Client: Which surface of the target does the binder cover?

Consultant: The target is an anti-sigma factor antagonist from unclassified Acidobacteriota, possibly one domain of the protein. The minibinder lays two helices across a mostly helical patch, hydrophobic in the middle and charged around the rim. Every structure and outcome here is computed, and none is measured.

Client: These are the sequences.

Target: MRLNSEIKDGIAIVTLSGKLVFDTAVILREEVRKRLDTGIKRFIFNLSGISYCDSAGCGELIDIFSAVGKVAGAVAFLKPTERVHGLWTRIRLTDIFKIFDTMEEAEAFFRH

Starting binder: PPSILELLMELLRELRREFREFARENPDPDSEDYEEMKEAIRILRFMIRRFRRNSGGSGKPPSEEEEEEEEEFFPP

Each step mutates the parent, meaning the best design so far. The first pairs I4L in helix 1 with R50E in helix 2.

Consultant: Predicted affinity stays about level. Binder L4 keeps isoleucine's contacts with target F65 and S66 and adds I96. Binder R50 loses its salt bridges to target E60 and D63 and its hold on G59, but the positive charge near target R29 goes too. Gains and losses may cancel. The parent stays.

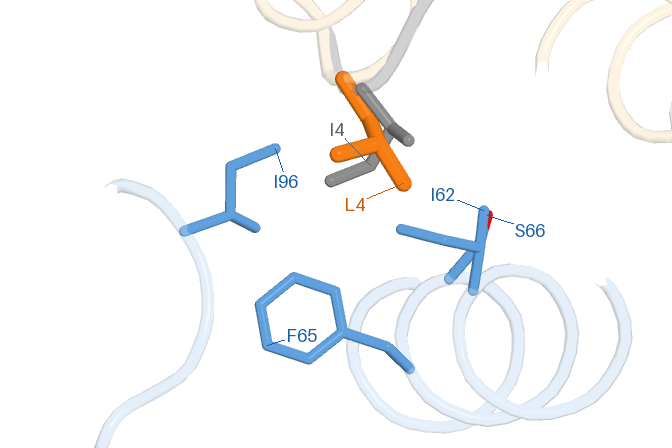
I4L beside target I62, F65, S66 and I96, with the old side chain gray, the new one orange and target residues blue. The close-ups each come from a single predicted structure, whose polar contacts are dashed; the text goes by what most predictions agree on, which may be fewer bonds.

Client: What about E18Y, F46K and N54R?

Consultant: Predicted affinity falls steeply, and no reliable complex emerges. In the parent, E18 pairs with target R92, F46 rests on target S55, and N54 hydrogen-bonds to target D63. All three change at once, so the cause can't be singled out.

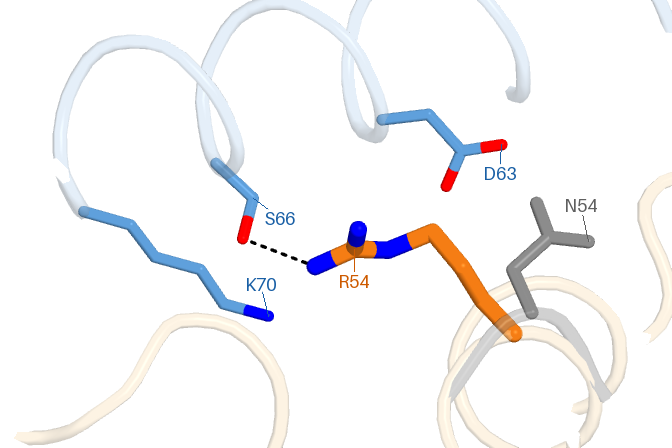
N54R with target D63, S66 and K70.

Client: And L15I with R50Y?

Consultant: There is a large fall in predicted affinity, with the binder's placement uncertain. Binder L15 only grazes target R90 and R92. Tyrosine cannot reproduce R50's salt bridges, but glutamate lacks them too and is tolerated, so the bulky ring or the change at 15 may matter more.

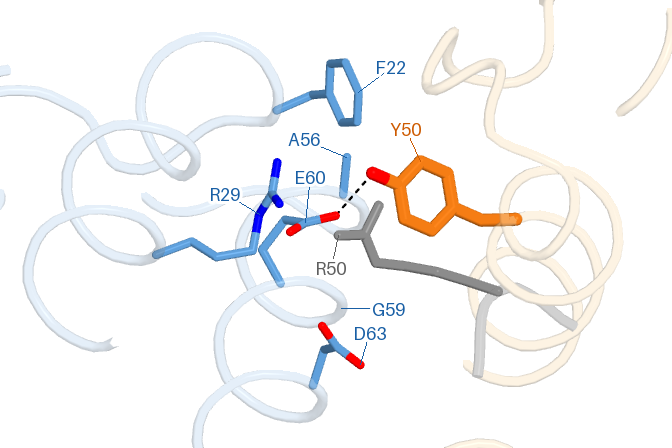
R50Y among target F22, R29, A56, G59, E60 and D63.

Client: How do L8I and L15F fare?

Consultant: Predicted affinity falls far below the parent's, and the docking is unreliable. Binder L8 normally sits against target I62. Isoleucine branches closer to the backbone, and phenylalanine adds bulk at 15, so either could disturb how helix 1 fits.

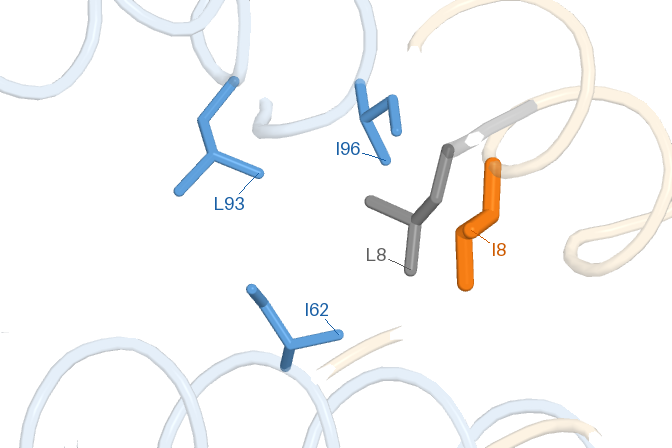
L8I near target I62, L93 and I96.

Client: Next come L11A and A40N.

Consultant: Predicted affinity rises, making this the new parent. Binder L11 touches target R92, D95 and I96, whereas alanine keeps only R92, and binder L8 now reaches I96. In helix 2, position 40 trades target R90 for I91, while binder I43 loses I91 and R50 loses a backbone hydrogen bond to G59. A smaller residue at 11 may let helix 1 settle better, though neither mutation is tested alone.

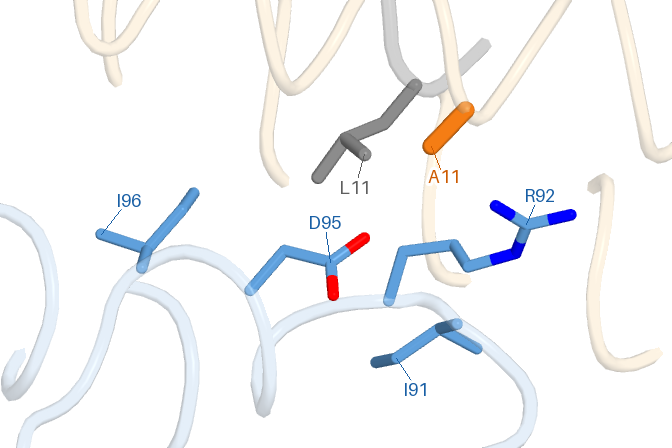
L11A with target I91, R92, D95 and I96.

Client: On that parent, what do L8A and F51M do?

Consultant: Predicted affinity falls sharply, leaving no dependable binding arrangement. The parent's L8 contacts target I96, and its F51 covers target I62 and S66. Shortening one and removing the other's ring plausibly strips too much from the hydrophobic center.

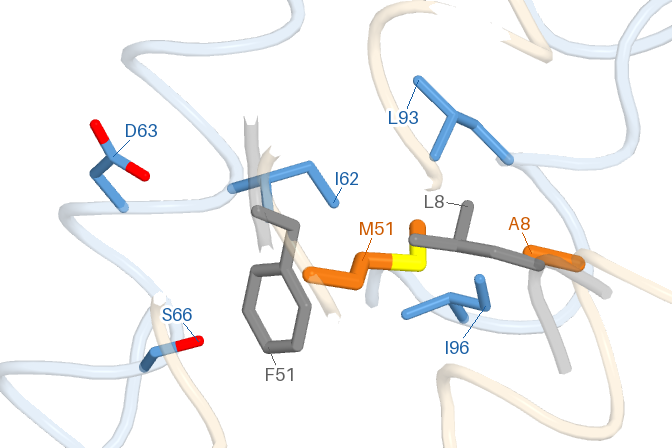
F51M and L8A around target I62, D63, S66, L93 and I96.

Client: Suppose I4L comes with E36L.

Consultant: Little changes in predicted affinity, and the parent is kept. Binder L4 again adds target I96 to F65 and S66. In helix 2, E36's salt bridge to target R90 disappears and leucine finds no lasting partner, while binder I43 regains target I91. That bridge looks dispensable, or its loss is offset.

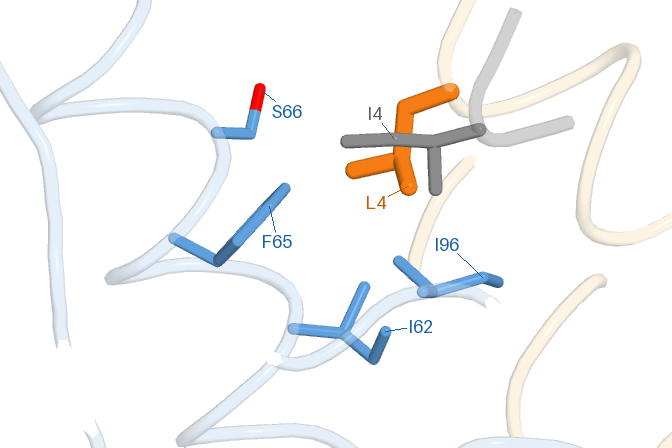
I4L next to target I62, F65, S66 and I96.

Client: What of L8M with E36P?

Consultant: Predicted affinity holds roughly steady, so neither is carried forward. Methionine at 8 touches target I62 instead of I96, and proline gives up the R90 bridge. Binder I4 picks up target I62, and I43 picks up I91. A flexible hydrophobic chain of about leucine's size seems acceptable at 8.

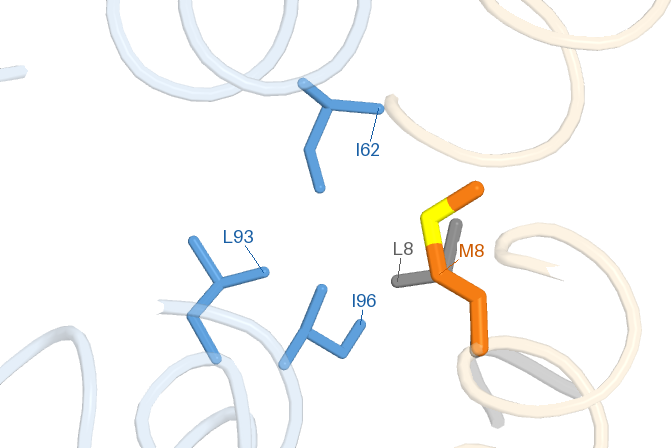
L8M with target I62, L93 and I96.

Client: And L8R with R50N?

Consultant: Predicted affinity falls heavily, and the binder has no well-defined position. Arginine brings a charge to where L8 meets hydrophobic target I96, and asparagine cannot form R50's salt bridges to target E60 and D63. Burying that charge is a likely cost, but it isn't isolated.

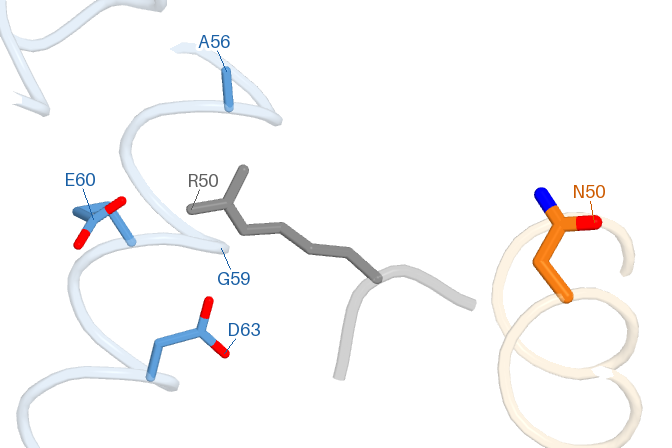
R50N laid onto the earlier design's pose, with target A56, G59, E60 and D63.

Client: Now take I4L with L15V.

Consultant: This pair raises predicted affinity and becomes the parent. Binder L4 adds target I62 and I96 to F65 and S66. Where L15 merely brushes target R90 and I91, valine sits against I91. Binder M47 shifts from target I91 to I62, and R50 gains a hydrogen bond to the backbone of target A56. The earlier pairs containing I4L are neutral, which hints that compact valine helps, though the two may act together.

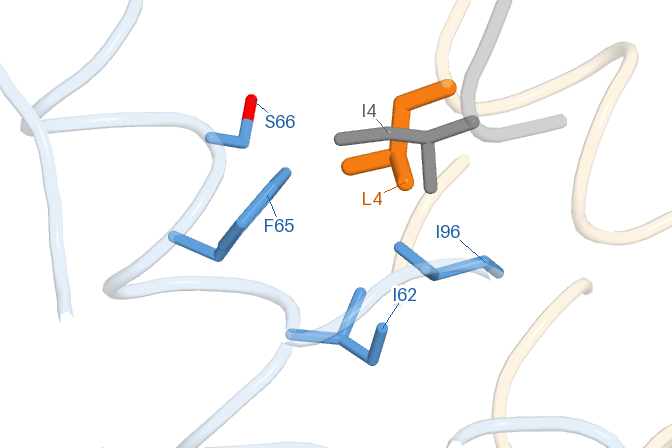
I4L against target I62, F65, S66 and I96.

Client: What happens with L7Q, F51Y and S55N, all on the binder?

Consultant: Predicted affinity is essentially unchanged, and the parent stands. Glutamine at 7 keeps leucine's contact with target I96. Tyrosine at 51 retains target I62 but loses S66. Binder S55 hardly reaches target K70, whereas asparagine hydrogen-bonds to it, with no net benefit for the trio.

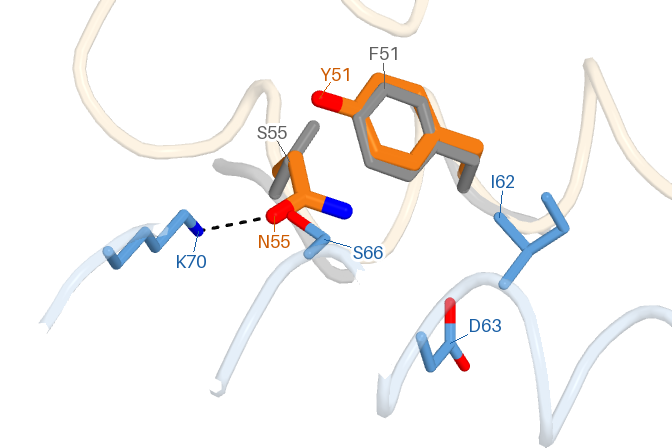
Binder F51Y and S55N with target I62, D63, S66 and K70.

Client: And binder L8F, I43L and S55Y?

Consultant: A steep fall in predicted affinity follows, without a trustworthy model of the complex. The parent's L8 fits against target I62 and I96, its I43 touches target S55, and its own S55 is just within reach of target K70. Two new rings and a reshaped side chain may crowd the interface.

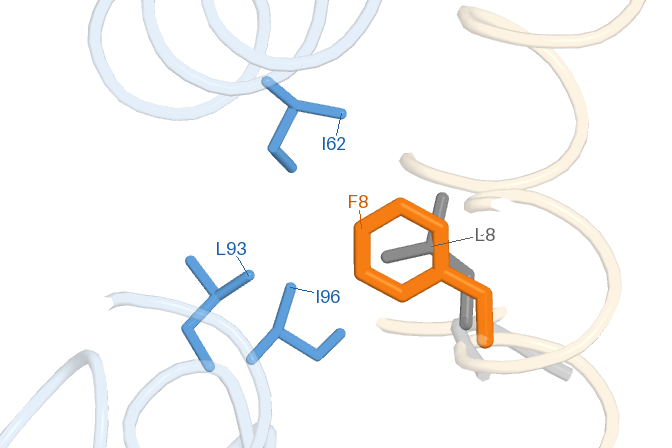
L8F beside target I62, L93 and I96.

Client: How about L7E, L8M and F46E?

Consultant: Predicted affinity falls. Binder E7 still touches target I96, but M8 keeps only I62 and loses I96. Glutamate at 46 scarcely meets target S55, where phenylalanine lies against it, and binder R50 loses its bond to target A56. Since methionine is tolerated earlier, I suspect the new acids, on a surface that already carries target E60, D63 and D95.

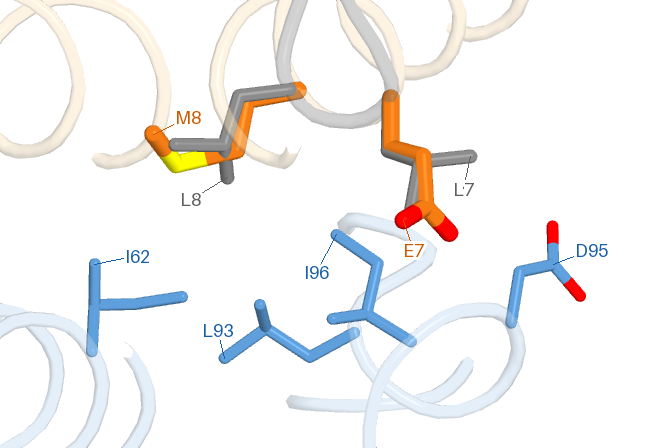
L8M and L7E near target I62, L93, D95 and I96.

Client: What do L7F and L8F give?

Consultant: Predicted affinity falls a long way. Binder F7 spreads from target I96 to R92 and D95, and F8 swaps I96 for L93 while keeping I62. Binder E14, N40 and I43 also gain contacts, but L4 leaves target F65 and S66, and V15 leaves I91. The rings may lever helix 1 out of place, costing more than the new contacts repay.

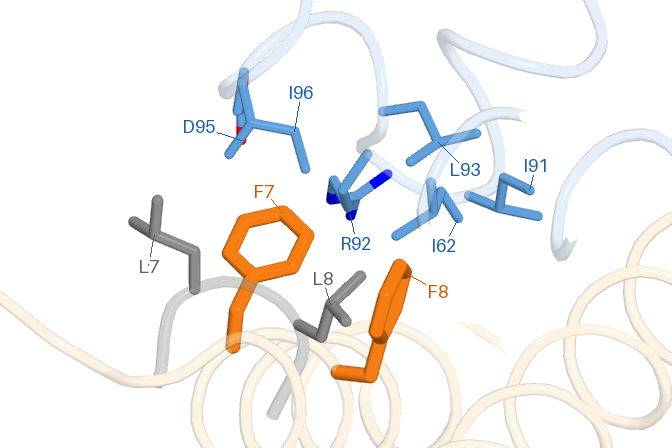
L8F and L7F among target I62, I91, R92, L93, D95 and I96.

Client: And V15T with E18Y?

Consultant: Here predicted affinity falls. Threonine has valine's shape but is polar, and it only skims target R90, I91 and R92, where valine rests on I91. Tyrosine replaces binder E18's salt bridge to R92 with a glancing touch. Either loss could account for it.

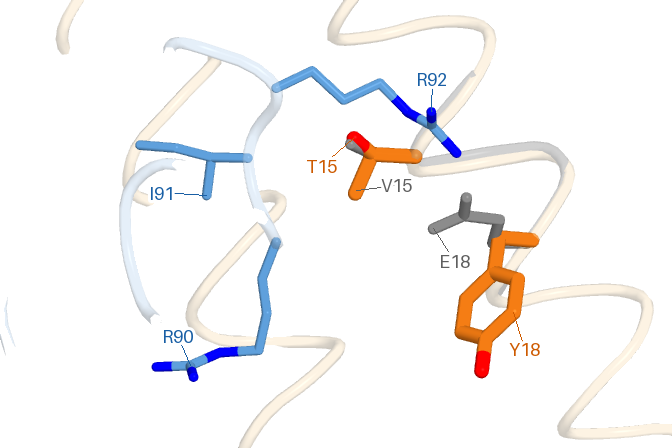
V15T and E18Y with target R90, I91 and R92.

Client: What about A11Q and M47K?

Consultant: The fall in predicted affinity is large, and the binding geometry becomes uncertain. Binder A11 lies against target R92, and M47 against target C58, I62 and L93. Lysine would put a charge in that hydrophobic hollow, while glutamine restores bulk at 11. Both are plausible costs.

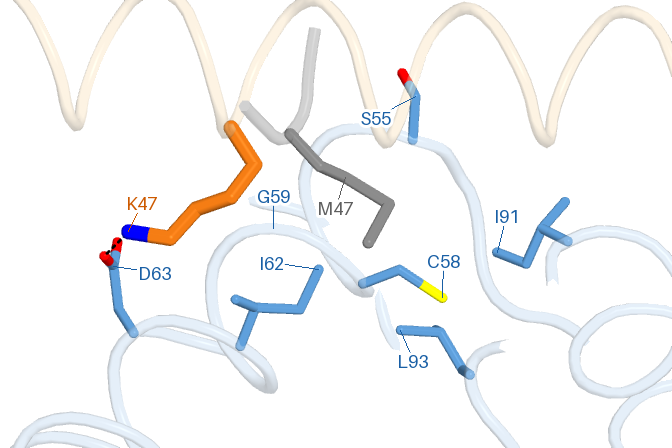
M47K facing target S55, C58, G59, I62, D63, I91 and L93.

Client: Then L7Q, E18D and M47I?

Consultant: Predicted affinity rises, and all three are carried forward. Binder Q7 keeps target I96, and the shorter D18 preserves the salt bridge to R92. Isoleucine at 47 keeps target C58 and I62 and exchanges L93 for G59. Binder E14 now also pairs with R92, though it nears the like-charged D95, and L4 loses I62. A snugger fit at 47 or the paired acids could explain the gain.

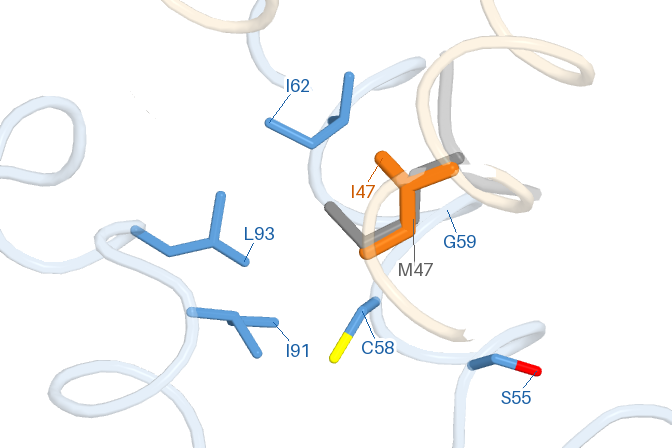
M47I with target S55, C58, G59, I62, I91 and L93.

Client: Which design is best overall?

Consultant: That one, with a confidently modelled interface and predicted affinity far above the start. It carries I4L, L7Q, L11A, L15V, E18D, A40N and M47I.

Final binder: PPSLLEQLMEALREVRRDFREFARENPDPDSEDYEEMKENIRILRFIIRRFRRNSGGSGKPPSEEEEEEEEEFFPP

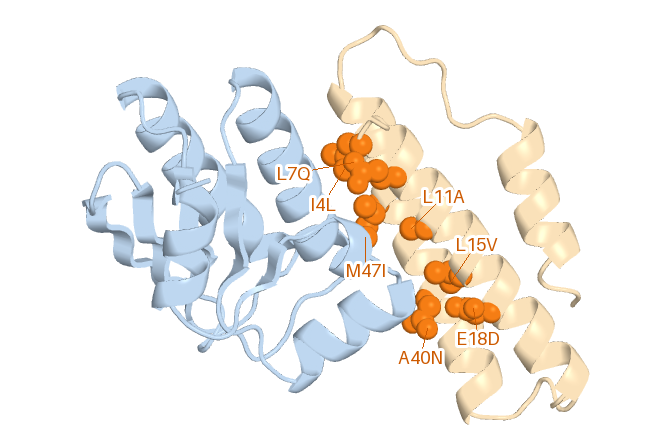
The whole final complex, with the target pale blue, the binder pale orange and side chains that differ from the start as orange spheres.

Client: So what does this target want from a binder?

Consultant: The predictions favor closely fitted hydrophobic side chains in the center, though mutations always come in groups, so individual preferences are inferences. Binder L4 covers target F65 and S66, L8 spans I62 and I96, and V15 meets I91, with a small A11 beside R92. From helix 2, I47 sits on target C58, G59 and I62, an aromatic ring at 51 covers I62, and I43 and F46 rest on target S55.

At the rim, the favored design offers acids at 14 and 18 to target R92, N40 to I91, N54 to D63, and R50 to E60 and D63. Glutamate at 50 is tolerated in one pairing, and positions 36 and 51 allow some variation.

The predictions argue against positive charges at 8 or 47, rings at 7, 8 or 15, tyrosine at 18, and charged replacements for F46. Extra contacts appear to help only when the helices stay well seated.